An aspartate lay amid leucine, alanine and isoleucine side chains on a helix of a bacterial acylphosphatase, a negative charge on an otherwise oily patch. That enzyme was the target, and the binder was a nanobody. All structures and binding effects described here were computed, and none was measured.

Target sequence: MIAYILTIYGKVQGVFYRDFVQENAKKLHITGWVKNETDGSVSAFVQGERGNLLALIDILETGPSHADVTRIEKTALLPEESLKEFTIK

Starting nanobody: QVQLVESGGGLVQPGGSLRLSCAASGFTSDRIQMNWYRQVPGQGLEWVTSILNSGDTEYADSVKGRFTVSRDNPKSTVSLQMNSLKPEDTGVYYCMALELHPDISEHWGQGTQVTVSS

Modelled complex:
Amino acid sequence: MIAYILTIYGKVQGVFYRDFVQENAKKLHITGWVKNETDGSVSAFVQGERGNLLALIDILETGPSHADVTRIEKTALLPEESLKEFTIK
Amino acid sequence: QVQLVESGGGLVQPGGSLRLSCAASGFTSDRIQMNWYRQVPGQGLEWVTSILNSGDTEYADSVKGRFTVSRDNPKSTVSLQMNSLKPEDTGVYYCMALELHPDISEHWGQGTQVTVSS
């Protein structure tokens, strides 16, 4: 199990982006959280299997139909094994 | 119906090489990620490598520099070249496909045994 913090830039707030992240994370057995940031970006803590995390990031670069993702930054960190769900903050 | 069939496993001495293949068919998605996992005795399932829909590759640190994943043609066959094999590489190797669009679906092969032993 590994973890990342993702910072997602672009037209990503007000377009159901956090719901999109949560839905796909659940399908890939990824736990963590996603939240809107005051600067207009979306941040997410994601943890799970490396192959599934790679798939999630690829999906998130496309985004839902009304989003426009310009860039995703990722930073590795330690997993939080007590997190059992994927929540929207 | 998606089918994945691994082949190429066997017994090899330390320092030797093997080439695994995963023959895949039946995809309905145009966005496919192909993965290799292994079940090492006494440990859980371990991610080994992925080839992304973009063609980019990622490797576990334990195999980086020794293993190479490739597609022999678009989306049909994936190969894993394993060089400088160690006893720690012993396990059952699984091919796993993720269809990513329109919905995510996960497909597993039956596995092929790799044994690295004197």

Numbering runs sequentially along each chain and follows no antibody scheme. In the starting model the aspartate, target Asp58, formed a salt bridge with Arg31 of the binder's CDR1. Binder Leu52 and Glu58 in CDR2 rested against target Leu54, while Leu98, Leu100 and Ile104 in CDR3 together covered target Leu28 and Ile59. Framework residues Tyr37 and Trp47 met target Glu49 and Arg50, respectively. Each trial introduced mutations into the best design so far, called the template.

## Trial 1: Ser50 and Leu52

As a result of S50D and L52W, predicted affinity fell sharply. In the binder's CDR2, Ser50 had grazed target Gly51 and Leu54, and Leu52 had leaned on Leu54. The variant could not be placed reliably, perhaps because a carboxylate and a large indole fitted poorly against this nonpolar stretch.

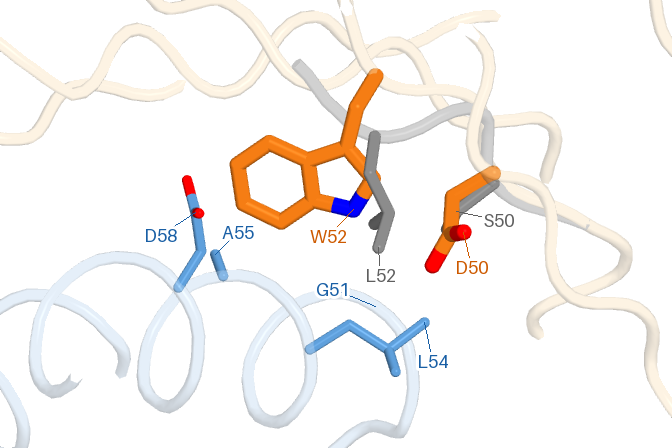
S50D and L52W, laid onto the template's pose near target Gly51 and Leu54, with old side chains gray, new ones orange and target residues blue. These views use one predicted model apiece and draw its polar contacts as dashes; the text goes by what most predictions agree on, which may be fewer bonds.

## Trial 2: Leu98 and Glu106

It seemed that L98I and E106P, placed in the template, were highly unfavorable to modelled binding. Binder Leu98 had touched target Leu28, while Glu106 had no lasting contact. No dependable complex emerged; branching near the backbone and a rigid proline could each have reshaped CDR3.

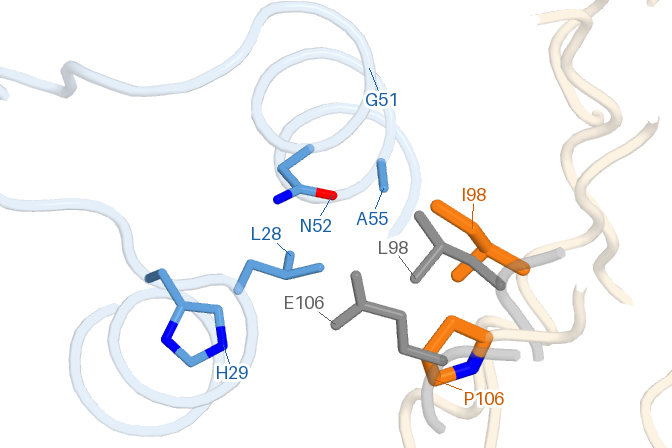
L98I and E106P, with target Leu28, Asn52 and Ala55.

## Trial 3: Asn53, Leu98 and Ile104

Carrying N53R, L98R and I104L, the binder was predicted to bind better than the template. Its Arg98 kept the contact with target Leu28 and added a hydrogen bond to Asn52, as suits a long aliphatic stem with a polar tip. Binder Leu104 still covered target Lys27, Leu28 and Ile59, though not Asn24, and Arg53 had no steady partner. Binder Asp103 lost its salt bridge to target Lys27. The new bond at position 98 may have helped, but credit could not be divided, and all three mutations entered the template.

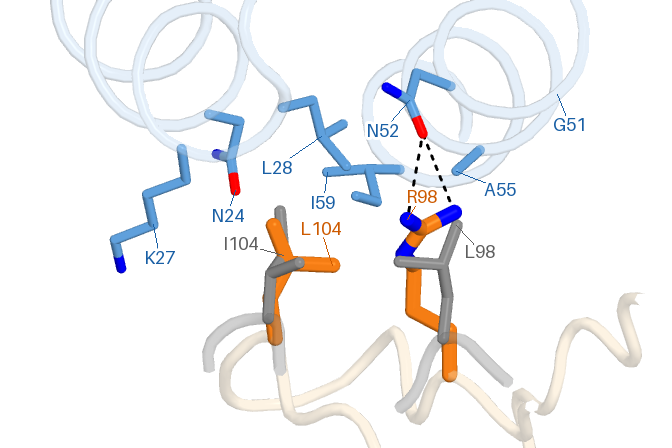
I104L and L98R, with target Lys27, Leu28, Asn52 and Ile59.

## Trial 4: Leu52, Glu58 and Leu100

With L52K, E58Y and L100V, computed binding deteriorated greatly, and the pose became uncertain. In the template, binder Glu58 paired with target Arg50, a salt bridge that tyrosine could not make. The other mutations put a charge beside target Leu54 and shortened the side chain reaching target Asp58 and Ile59.

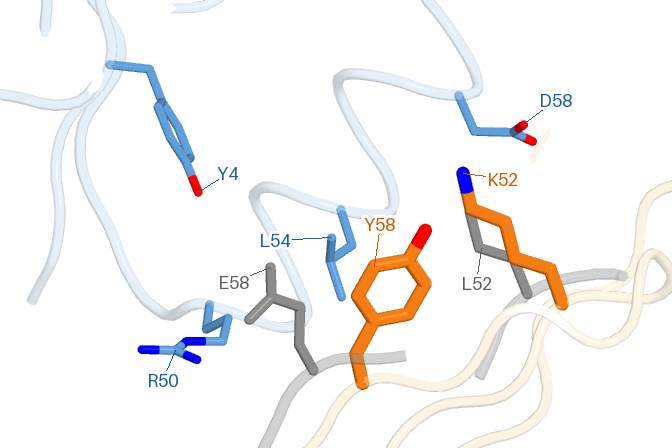
E58Y and L52K, with target Arg50, Leu54 and Asp58.

## Trial 5: Gln33 and Glu58

Q33L and E58D caused a large drop in predicted affinity and left no convincing complex. Binder Gln33 had hydrogen-bonded to the backbone of target Gly51, which a leucine side chain cannot do. Aspartate kept the charge of binder Glu58, but may have been too short to span target Leu54 and Arg50.

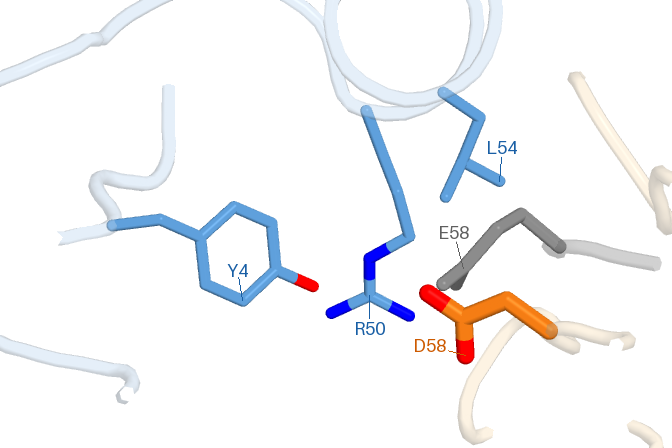
E58D, with target Arg50 and Leu54.

## Trial 6: Leu52, Leu100 and Leu104

L52I, L100V and L104R appeared strongly unfavorable to predicted binding, and the variant had no trustworthy placement. Binder Leu104 had nestled against target Lys27, Leu28 and Ile59, where arginine would bring a positive charge close to a lysine. The other two binder leucines gave way to beta-branched residues, which may have fitted the helix less well.

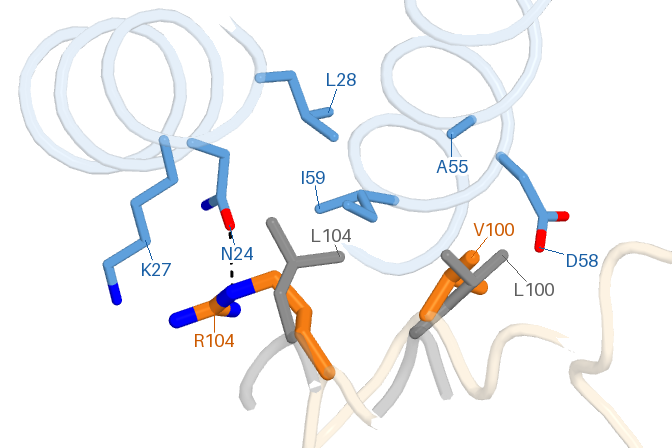
L104R and L100V, with target Lys27, Leu28, Asp58 and Ile59.

## Trial 7: Ser50 and Leu52

Carrying S50R and L52Y, the binder was expected to bind far worse than the template. Both CDR2 side chains grew beside target Leu54, and the model settled on no reliable arrangement. Crowding was a plausible cause.

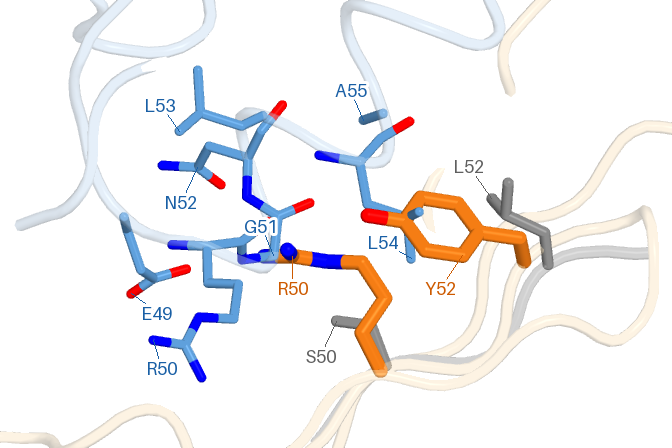
L52Y and S50R, laid onto the template's pose near target Arg50, Gly51 and Leu54.

## Trial 8: Tyr59 and His101

With Y59N and H101F, computed binding improved. Binder position 59 bonded to target Arg50 through its backbone both before and after. Binder His101 had only brushed target Thr62, whereas Phe101 lay against Thr62 and Ile59, suggesting that a nonpolar ring suited this spot.

Elsewhere, binder Arg31 let go of target Asp58 and Thr62, and Gln33 gained hydrogen bonds to target Asp58 and the Leu54 backbone. Both mutations were kept. In this new template, binder Arg53 made a salt bridge with target Asp58 and hydrogen bonds to that residue and Thr62.

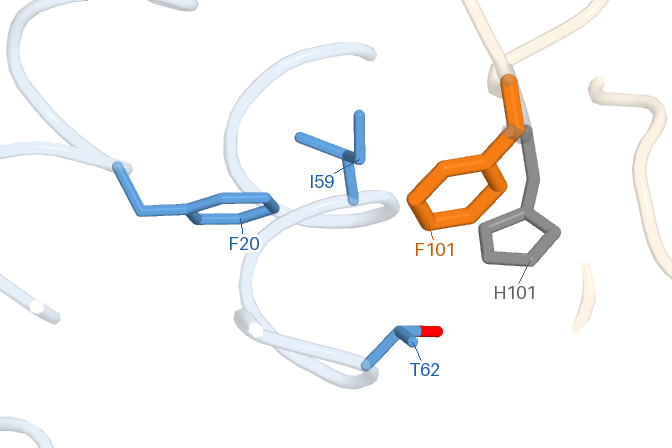
H101F, with target Phe20, Ile59 and Thr62.

## Trial 9: Gln33 and Leu100

As a result of Q33Y and L100R, predicted affinity decreased steeply, with no credible pose. Tyrosine may have been too long for the space binder Gln33 occupied over target Ala55. Arginine at binder position 100 offered a complementary charge to target Asp58, but removed a leucine from the nonpolar surface of Ile59.

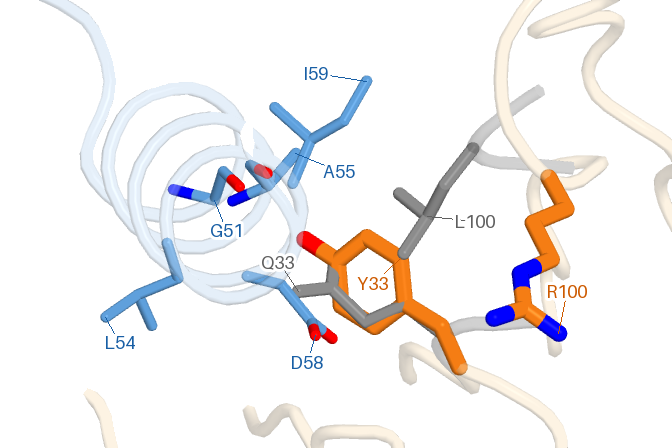
Q33Y and L100R, laid onto the template's pose near target Ala55, Asp58 and Ile59.

## Trial 10: Gln33 and Arg53

It seemed that Q33E and R53K were very damaging to modelled binding, and the complex was left unresolved. Both binder residues had bonded to target Asp58. Glutamate would face a like charge there, while lysine lacks the broad guanidinium group that probably let Arg53 reach both Asp58 and Thr62.

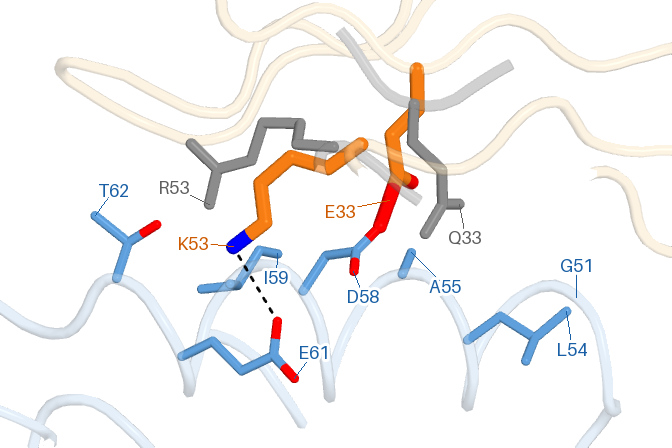
Q33E and R53K, with target Ala55, Asp58 and Thr62.

## Trial 11: Leu52, Glu58 and Leu100

Carrying L52I, E58T and L100V, the binder was predicted to bind much more weakly, in no well-defined position. Its Glu58 had formed salt bridges with target Arg50 and Lys74, which a short, neutral threonine could not replace. The two leucine mutations repeated those of trial 6 and might also have contributed.

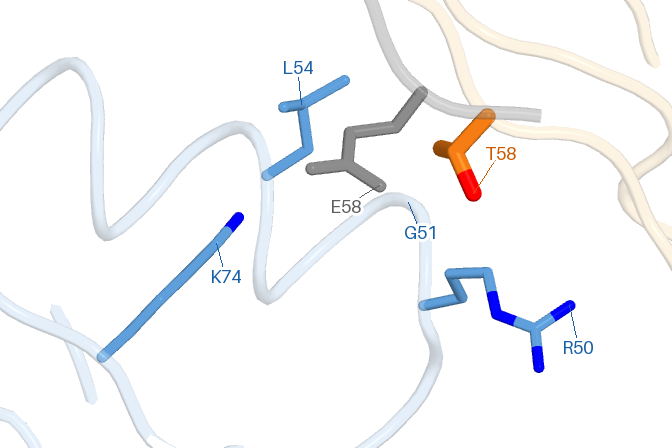
E58T, with target Arg50, Leu54 and Lys74.

## Trial 12: Gln33 and Leu52

With Q33N and L52I, computed binding deteriorated markedly, although a pose remained. Binder Asn33 only skimmed target Ala55 and lost the hydrogen bonds to target Asp58 and the Leu54 backbone. Binder Ile52 touched target Leu54 as well as Asp58, but Arg53 lost some of its bonding to Asp58. The shorter amide apparently could not reach the helix, though its effect was not isolated.

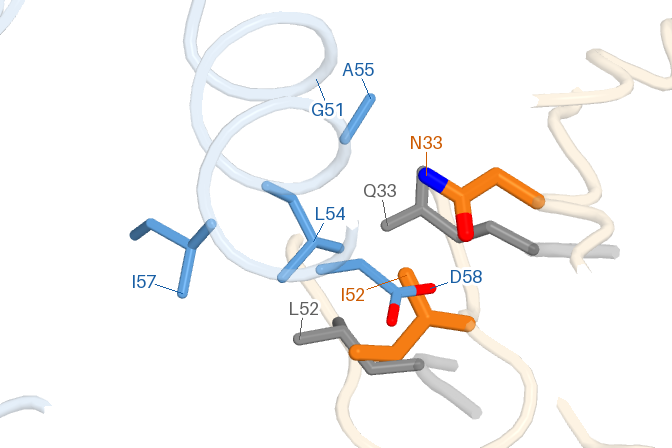
Q33N and L52I, with target Leu54, Ala55 and Asp58.

## Trial 13: Leu52 and Asp103

L52H and D103N lowered predicted affinity greatly and gave no reliable model of the complex. Binder Leu52 had rested on target Asp58, where a flat, polar ring may have fitted poorly. Binder Asp103 had made only glancing contact with target Lys27, so the contacts said little about its part.

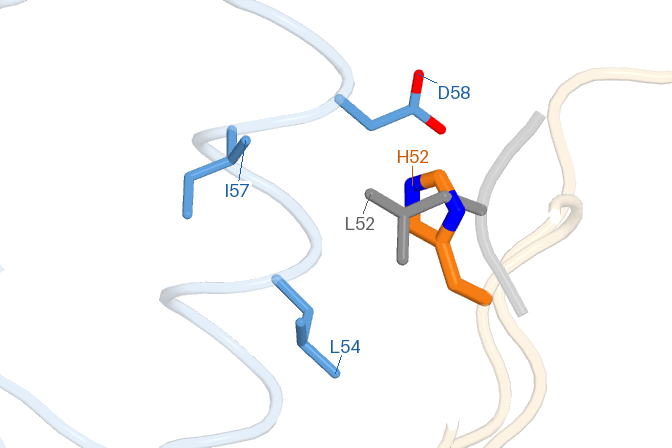
L52H, with target Leu54, Ile57 and Asp58.

## Trial 14: Ser50 and Leu52

S50H and L52V appeared highly unfavorable to computed binding, and the binder's placement became doubtful. Histidine added bulk where binder Ser50 just reached target Leu54, and valine shortened the side chain facing target Asp58. Either could have unsettled CDR2.

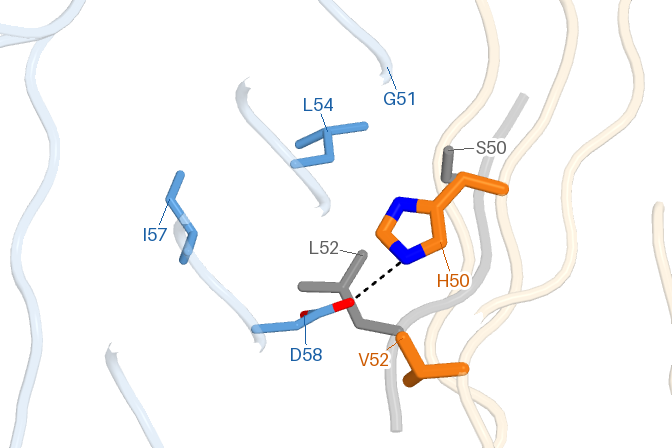
S50H and L52V, with target Gly51, Leu54 and Asp58.

## Trial 15: Arg53 and Leu104

Carrying R53F and L104F, the binder was expected to bind far worse than the template, and no firm pose was found. Phenylalanine could not reproduce the salt bridge from binder Arg53 to target Asp58. A second ring may have been too wide for the place binder Leu104 held among target Asn24, Lys27, Leu28 and Ile59.

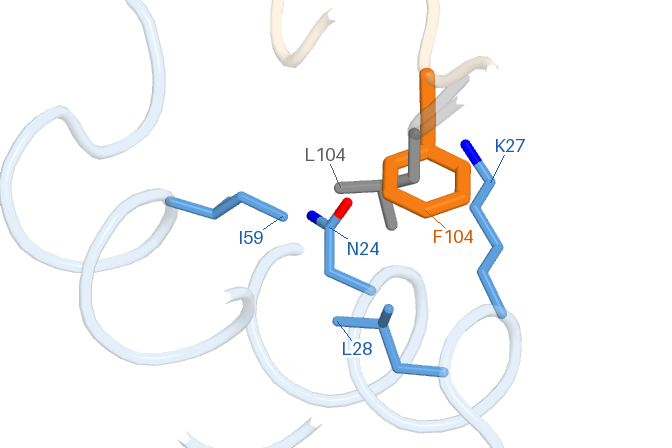
L104F, with target Asn24, Lys27, Leu28 and Ile59.

## Trial 16: Asn59, Arg98 and Asp103

With N59Y, R98L and D103G, predicted binding declined sharply. Binder Leu98 kept contact with target Ala55 but lost the hydrogen bond to Asn52, and Gly103 touched nothing steadily. Binder Tyr59 retained the backbone bond to target Arg50, yet Glu58 and Asp61 lost their salt bridges to that arginine. These polar losses may explain the decline.

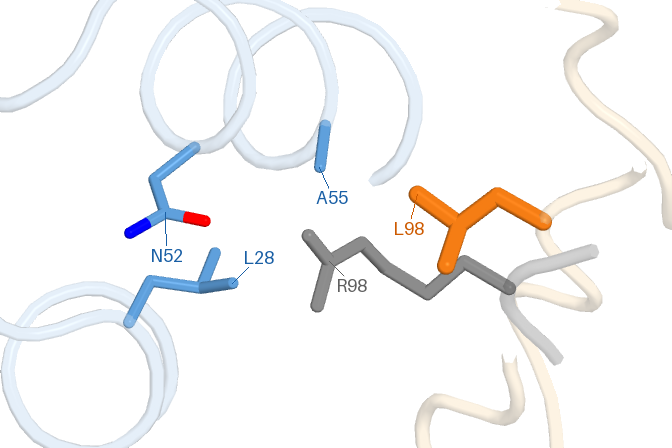
R98L, with target Leu28, Asn52 and Ala55.

## Trial 17: Glu58 and Leu100

As a result of E58K and L100H, modelled affinity fell a long way, and the pose was indeterminate. Lysine reversed the binder's charge opposite target Arg50 and Lys74, probably turning attraction into repulsion. Histidine also made the contact with target Ile59 more polar.

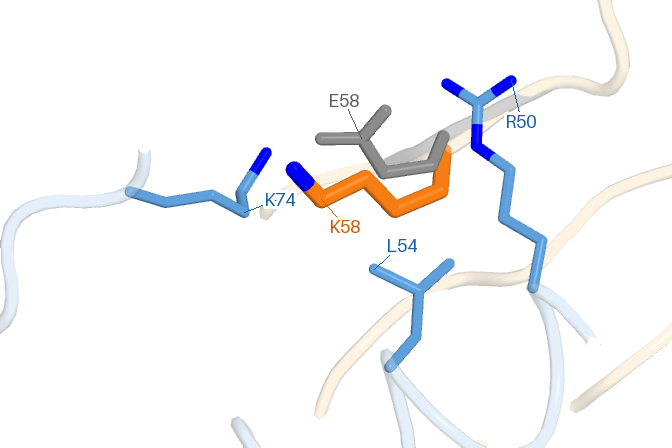
E58K, laid onto the template's pose near target Arg50, Leu54 and Lys74.

## Trial 18: Ile32 and Gln33

It seemed that I32V and Q33H were favorable to predicted binding. Binder position 32 had no lasting target contact in either form. Binder His33 gave up the bond to the target Leu54 backbone but kept one to Asp58, and lay against Leu54, Ala55 and Asp58. A compact ring that both covers the helix and hydrogen-bonds was the likelier source of the gain, though valine could have acted indirectly. Both mutations joined the template.

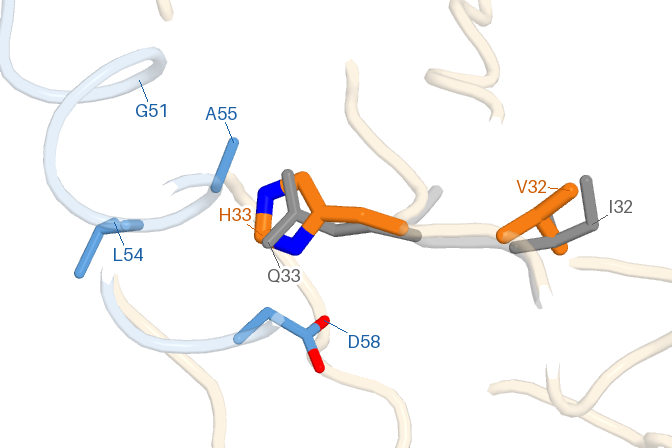
Q33H and I32V, with target Leu54, Ala55 and Asp58.

## Trial 19: Leu52 and Phe101

Carrying L52I and F101H, the binder was predicted to bind much worse. Its Ile52 no longer held target Asp58, and His101 lost the contacts phenylalanine had made with target Ile59 and Thr62. Binder Arg53 also lost hydrogen bonds to target Asp58 and Thr62. The result agreed with trial 8 in suggesting a preference for phenylalanine, though neither trial tested it alone.

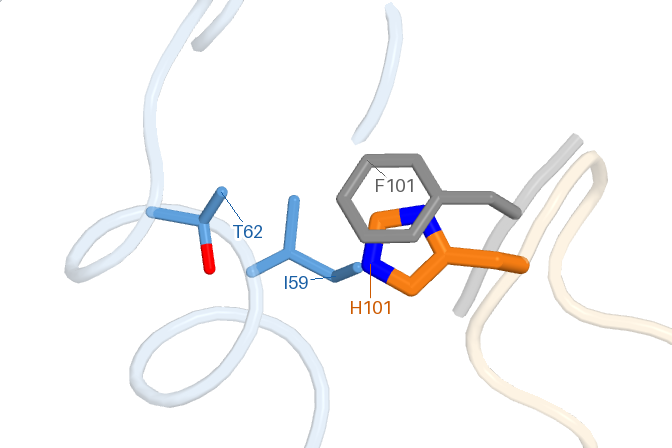
F101H, with target Ile59 and Thr62.

## The resulting design

The best design came from trial 18 and carried I32V, Q33H, N53R, Y59N, L98R, H101F and I104L. It was predicted to bind far better than the starting nanobody, with a confidently modelled interface.

Final nanobody: QVQLVESGGGLVQPGGSLRLSCAASGFTSDRVHMNWYRQVPGQGLEWVTSILRSGDTENADSVKGRFTVSRDNPKSTVSLQMNSLKPEDTGVYYCMARELFPDLSEHWGQGTQVTVSS

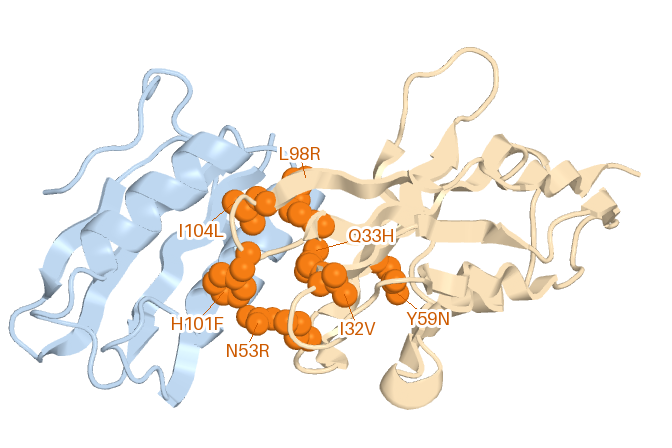
The final complex, with the target pale blue, the binder pale orange and side chains that differ from the start as orange spheres.

The predictions favored a binder that surrounded target Asp58, with histidine at position 33 for a hydrogen bond and close fit, and arginine at 53 for a salt bridge and a bond to target Thr62. Target Arg50 and Lys74 called for negative charge, supplied by binder Glu58 and, for Arg50, Asp61. Arginine at binder position 98 served both target Leu28 and Asn52. The nonpolar surface was best matched by binder Trp47 over target Leu54, and by Leu100, Phe101 and Leu104 across the patch from target Leu28 to Ile59.

The predictions disfavored enlarging binder Ser50, replacing Leu52 or Leu100, shortening or removing the acid at 58, and putting arginine or phenylalanine at 104. At binder position 33, variants with leucine, tyrosine, glutamate or asparagine all fared badly. Because every trial combined mutations, these preferences remain inferences, and binding itself is untested.